Student: The target is acylphosphatase-1, with this sequence: MSMAEGDTLISVDYEIFGKVQGVFFRKYTQAEGKKLGLVGWVQNTDQGTVQGQLQGPASKVRHMQEWLETKGSPKSHIDRASFHNEKVIVKLDYTDFQIVK

The starting minibinder is: GLQEAFEFGKRFAKVVSNETGIPVEVVLNKNNEPVIKTEGSADDMDKFGDKFLELHLEVEGKLSDDQREMLINVLIGLEAMEDYLDALR

Here is the predicted structure of the unmutated complex.
């Protein structure tokens, strides 16, 4: 992965609310994250939401945030997305984008 | 129609079975929804679902609306089967 001077690595936590479980959301999230060259993870919660973490170039993380806010999987309905703990990082904490059970 | 899309879904699942080595049968329930029949594990369903999604996304733009809807519903069935098998262990 090539790092341009203006494309700083960031880490962002997220939680997605709506009809997001039982609609293949986790695998679509993983596929989109990998497509954008991001690492991190995605998980269903006991509260019916989907949560996780995104890491990678800031521009790609912003694209992923928009996807999580507005698109998701074909049968999902996204009520809102919440993002937390954004920070600049010097190295990626993961090697892949994993689904956490 | 529904029967034509279902036959397509079965053929698509067969291609994925051949590529993964994981036997999966797709059948319709009483509500005309695809459900998964397999003797595989939750791990097998995870691998099968990964390949299924990969191929679906590759051809998605060439599918009819009925074909696309059928494959999306099969994906949902695969997730449900994986979750069911996980809960049994």

Every structure and every effect on binding here comes from computation, not experiment.

Does the replacement E79N make this minibinder a weaker binder of the target?

Tutor: Yes, it is predicted to be much weaker. E79, on the binder's third helix, hydrogen-bonds to the backbone of target V23 and F24, rests against F24 and forms a salt bridge with target R26. The shorter, neutral asparagine keeps only the F24 packing, and binder D83 loses its bridge to R26 too. Both reach and charge probably matter, so the starting sequence remains the working design.

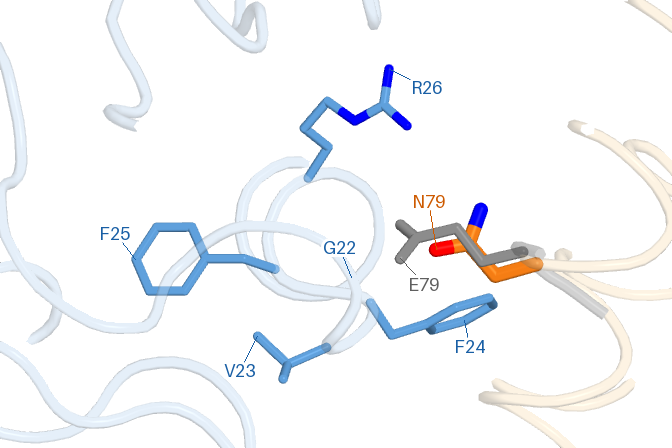
E79N near target V23, F24 and R26, with the old side chain gray, the new one orange and target residues blue. These views use one predicted model apiece and draw its polar contacts as dashes; some don't hold up in repeat predictions, and the text doesn't count them.

Student: Does the L57V/D83F mutant bind more tightly or more loosely than the working design?

Tutor: Far more loosely, by prediction, with no reliable bound arrangement. L57, on the second helix, only grazes target Y28 and A31, while D83 pairs with target R26. Phenylalanine cannot form that salt bridge, a plausible cost, though the smaller valine may contribute.

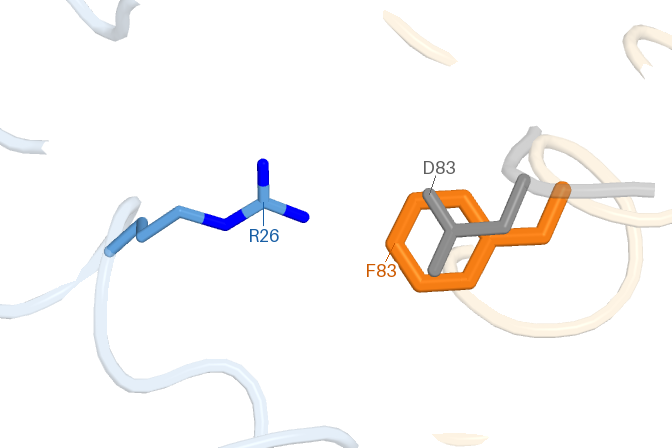
D83F beside target R26.

Student: Does H56Y/L75Y improve binding, or is it a liability?

Tutor: It is a severe predicted liability, and the binder cannot be placed with confidence. H56, on the second helix, brushes target Y28, and L75, on the third, lies against target F24. Bulkier rings may crowd this aromatic patch, but I cannot say which replacement is responsible.

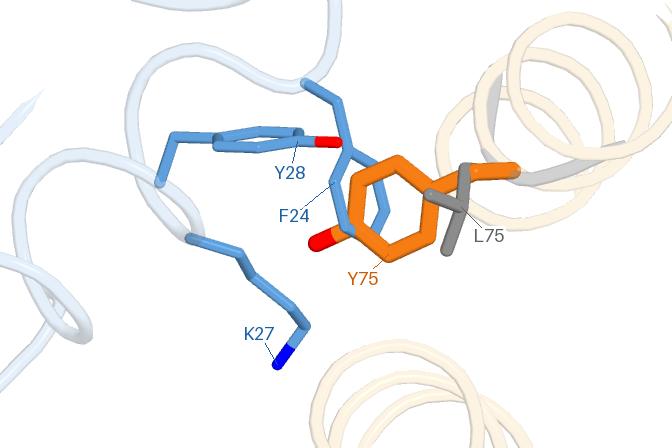
L75Y, laid onto the working design's pose, near target F24, K27 and Y28.

Student: Is L53M going to bind the target worse?

Tutor: Yes, much worse in the model. From the second helix, L53 nestles against target F24, K27 and Y28. Methionine keeps the aromatic contacts but loses K27. Both side chains are hydrophobic, so leucine's branched shape seems to be what fits.

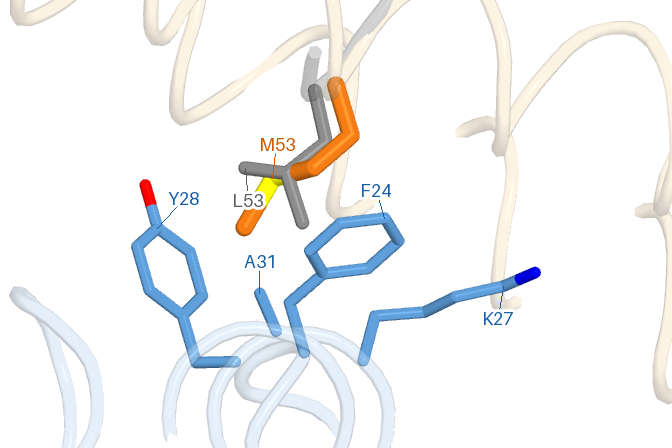
L53M among target F24, K27, Y28 and A31.

Student: Is E79D/D86V better, worse or the same for binding?

Tutor: Worse, as computed. Aspartate keeps the salt bridge to target R26 and the contacts with target F24, but being shorter, it misses the backbone of target V23. Near the end of the third helix, valine gives up D86's bridge to target K101. Either loss could explain the decline.

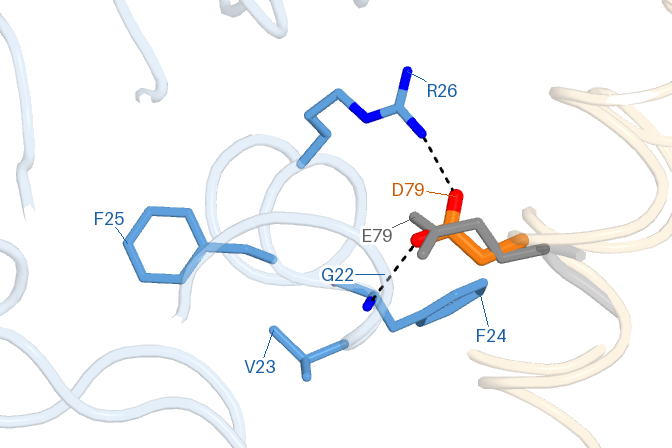
E79D near target V23, F24 and R26.

Student: In deciding what to keep, should we expect H56L/L75F to bind worse than the working design?

Tutor: Yes, expect far worse; no convincing complex emerges. The originals touch target Y28 and F24, respectively. Here leucine cannot offer histidine's polar groups, and a ring again replaces L75. Rings may fit poorly there, but both such mutants also change H56, so the cause stays open.

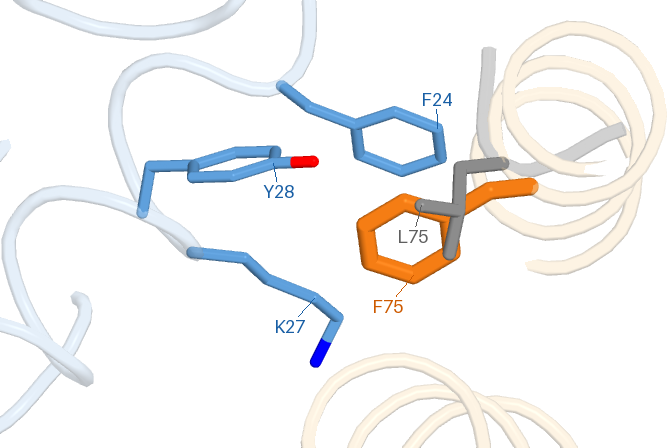
L75F near target F24, K27 and Y28.

Student: Does L53I/N73M make it a weaker binder?

Tutor: Yes, greatly so in the prediction, which leaves its placement uncertain. Isoleucine branches closer to the backbone than leucine and could disturb the fit against target F24, K27 and Y28. That would agree with L53M, although N73, which skims target K75 from the third helix, changes too.

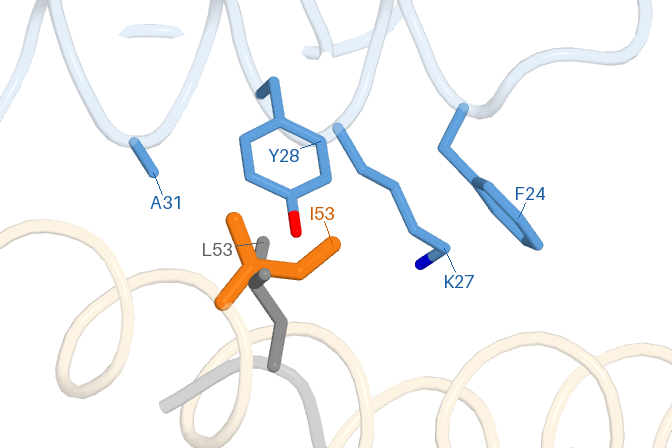
L53I among target F24, K27, Y28 and A31.

Student: Does D46P/E79K hold the target more tightly or more loosely?

Tutor: Much more loosely, the model suggests, and without a dependable pose. D46, on the second helix, forms a salt bridge with target K27; proline removes the charge and can distort a helix. Lysine at 79 puts a positive charge where glutamate paired with target R26. Either could be enough.

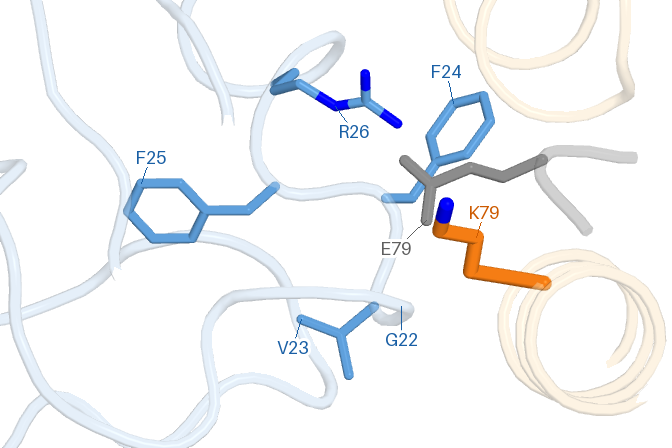
E79K, laid onto the working design's pose, near target V23, F24 and R26.

Student: Is E79Y an improvement or a liability?

Tutor: A major liability, computationally, with no trustworthy docked structure. Tyrosine is bulky and uncharged, so it presumably cannot copy the way glutamate engages both the target's V23–F24 backbone and R26.

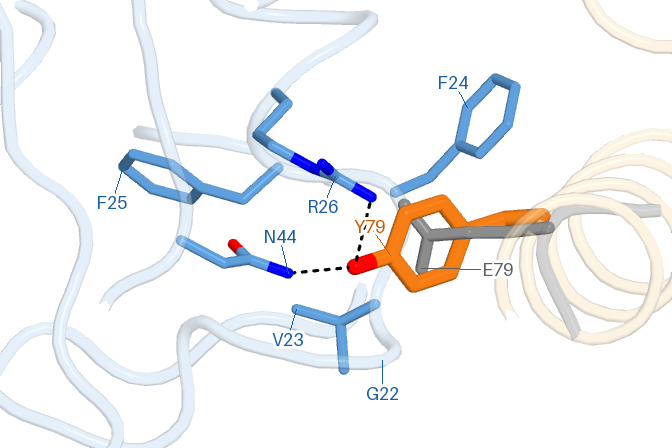
E79Y near target V23, F24, R26 and N44.

Student: Is D50E going to bind worse?

Tutor: No, it is predicted to bind about equally. D50, on the second helix, pairs with target K27. The longer glutamate reaches target K34 instead, while binder E82 picks up K27. The exchanges may simply balance, and the working design stays as it is.

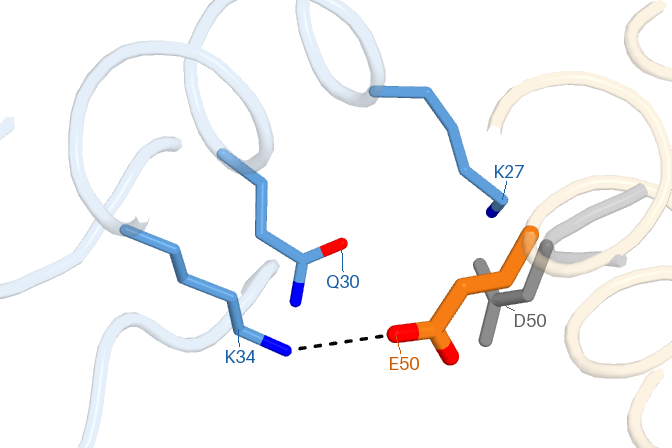
D50E near target K27, Q30 and K34.

Student: Is E82F/D83N better, worse or the same?

Tutor: Far worse, by the calculation. On the third helix, phenylalanine leans on target K101 where E82 made a salt bridge, and asparagine hardly reaches target R26, D83's former partner. Binder D86 also loses its bridge to K101. Binder D46 gains one to K101 and E79 meets target G22, but these apparently cannot make up for the missing acids.

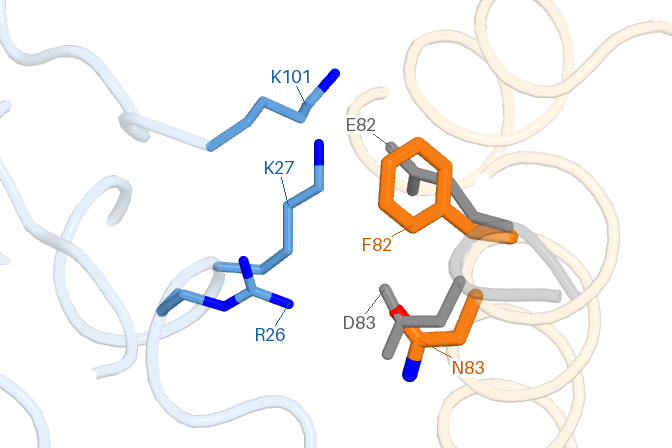
E82F/D83N near target R26, K27 and K101.

Student: Should L53M/D86H bind worse than the working design?

Tutor: Yes, the expected drop is large. Methionine again loses target K27, and histidine merely rests on target K101 in place of D86's salt bridge. A new hydrogen bond from binder H56 to target Y28 brings no rescue. L53M is very costly alone, so this says little about D86H.

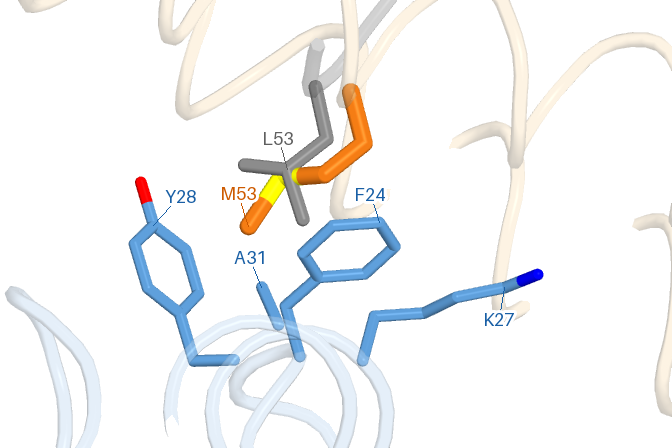
L53M among target F24, K27, Y28 and A31.

Student: Does D46E weaken binding?

Tutor: Yes, modelled binding is weaker. The charge is unchanged, yet glutamate makes only glancing contact with target K27, where aspartate formed a salt bridge. The extra length probably carries the acid out of position.

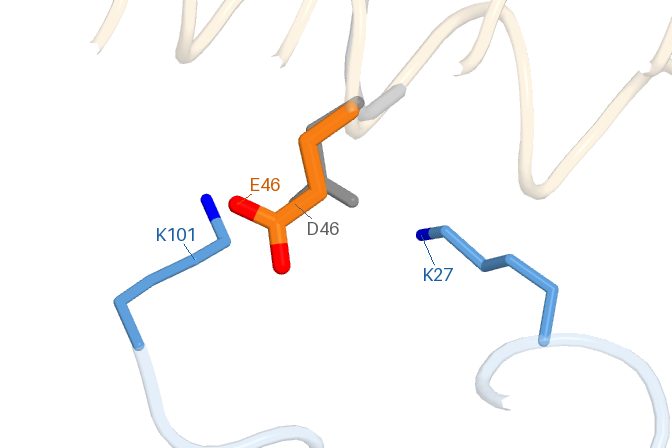
D46E near target K27 and K101.

Student: Does L75I bind more tightly or more loosely?

Tutor: More loosely, according to the prediction. Isoleucine still sits against target F24, and binder E79 even gains contact with target G22, so the contacts do not explain it. Branching next to the backbone may suit this helical position less well.

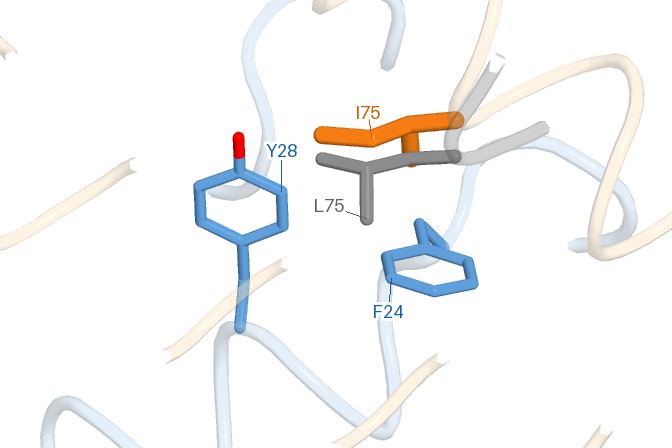
L75I beside target F24 and Y28.

Student: Does D50S help binding, or is it a liability?

Tutor: It improves predicted binding. The small, neutral serine gives up the salt bridge to target K27 and only lightly touches K27 and target Q30, while binder E82 pairs with K27. That pairing also appears with D50E, without benefit, so it is unlikely to be the whole reason. Perhaps serine relieves crowding among the acids around K27. This mutant becomes the working design.

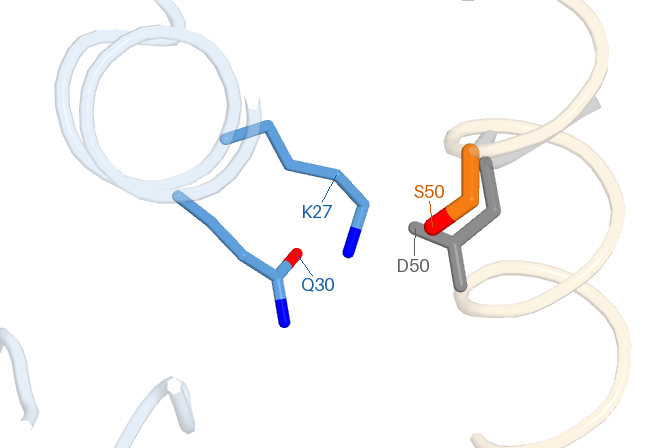
D50S near target K27 and Q30.

Student: With that serine in place, is K62L/L75Q going to bind worse?

Tutor: No, it is computed to bind far better. In the working design, L75 lies against target F24 and Y28. Glutamine keeps that packing, and its amide adds a hydrogen bond to Y28. Binder D46 gains a hydrogen bond to target K27 involving the backbone, and E79 meets target G22. Position 62, on the second helix, has no lasting target contact with either side chain. Glutamine is the more obvious explanation, but K62L could act indirectly, and both are carried forward.

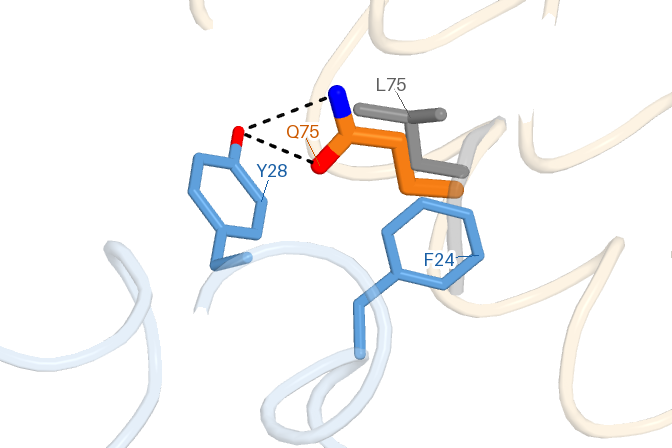
L75Q beside target F24 and Y28.

Student: Is K37I/Q75M better, worse or the same as this new working design?

Tutor: About the same, as modelled. Position 37, on the binder's second strand, stays clear of the target. Methionine keeps the packing on target F24 and Y28 but loses the hydrogen bond. The new contacts of binder D46 and E79 vanish, and D86's bridge to target K101 becomes simple packing. The contacts do not explain the tie, but it suggests the Y28 hydrogen bond is not essential. Neither replacement is kept.

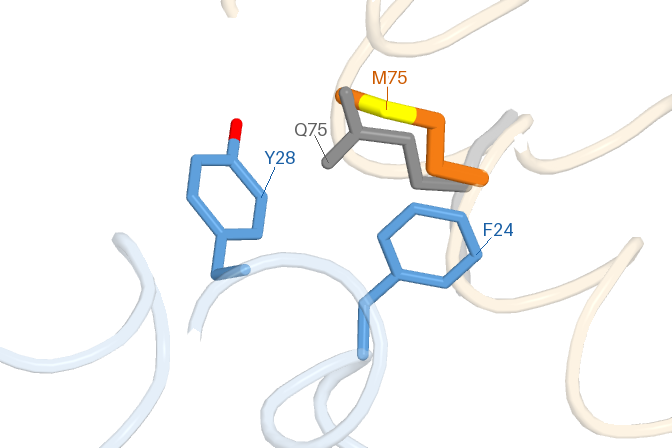
Q75M beside target F24 and Y28.

Student: Should Q75E bind worse than the working design?

Tutor: No, it should bind about the same in the model. Glutamate has nearly glutamine's shape and retains both the packing on target F24 and Y28 and the hydrogen bond to Y28. The charge seems tolerated without being useful, so Q75 stays.

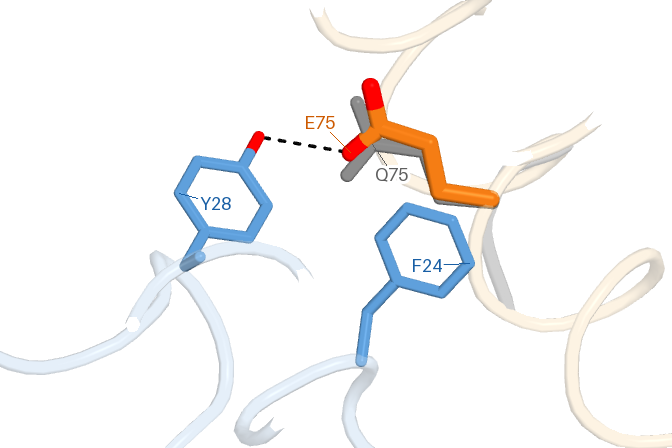
Q75E beside target F24 and Y28.

Student: Does D46A/E79L make it a weaker binder?

Tutor: Yes, far weaker by prediction, with no credible binding mode. Alanine cannot make D46's salt bridge to target K27, and leucine cannot supply E79's bonds to the target's V23–F24 backbone and R26. Their shares cannot be separated, though the result fits the other replacements at both positions.

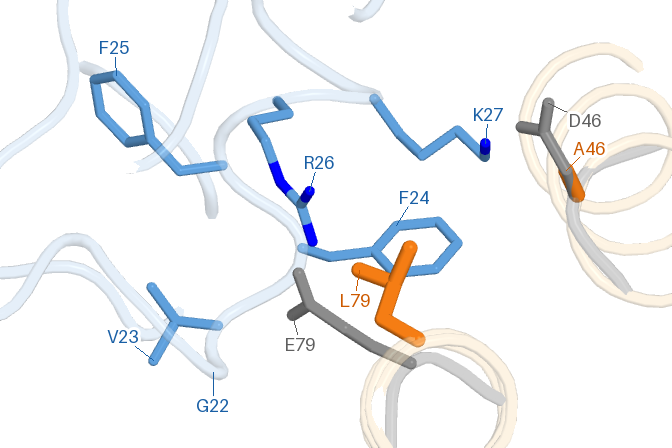
D46A/E79L, laid onto the working design's pose, near target V23, F24, R26 and K27.

Student: Which design comes out best overall, and what does this target want from a binder?

Tutor: The best is D50S/K62L/L75Q, with a confidently modelled interface and far better predicted binding than the start: GLQEAFEFGKRFAKVVSNETGIPVEVVLNKNNEPVIKTEGSADDMDKFGSKFLELHLEVEGLLSDDQREMLINVQIGLEAMEDYLDALR

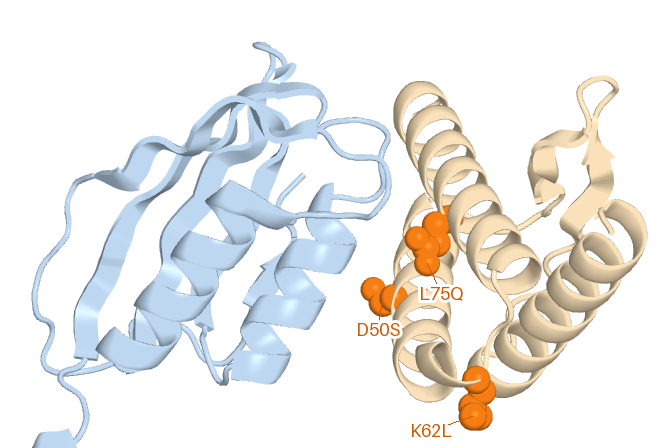
The final complex, with the target pale blue, the binder pale orange and side chains that differ from the start as orange spheres.

Tutor: The predictions favor close packing on the target's F24 and Y28, with well-placed acids around it. Glutamate at binder position 79 has the strongest support, joining the target's V23–F24 backbone to R26. Aspartate suits 46, facing target K27. D83 pairs with target R26, and E82 and D86 with target K101, though these three are only changed in combinations. Position 50 does better with a small, neutral serine, which in the final model hydrogen-bonds to target K27.

Against the aromatic patch, the predictions favor leucine at 53 and a long, flexible side chain at 75: glutamine, with glutamate comparable and methionine comparable alongside K37I. L62 comes along with Q75, its own contribution unknown. Binder I72 packs against target P74 and K75, I76 against V23 and K75, and E69 pairs with K75, but none is varied.

They argue against replacing E79, lengthening D46, reshaping L53 or putting isoleucine at 75. Less certainly, they also disfavor rings at 75 and removing the acids that face the target's R26 and K101.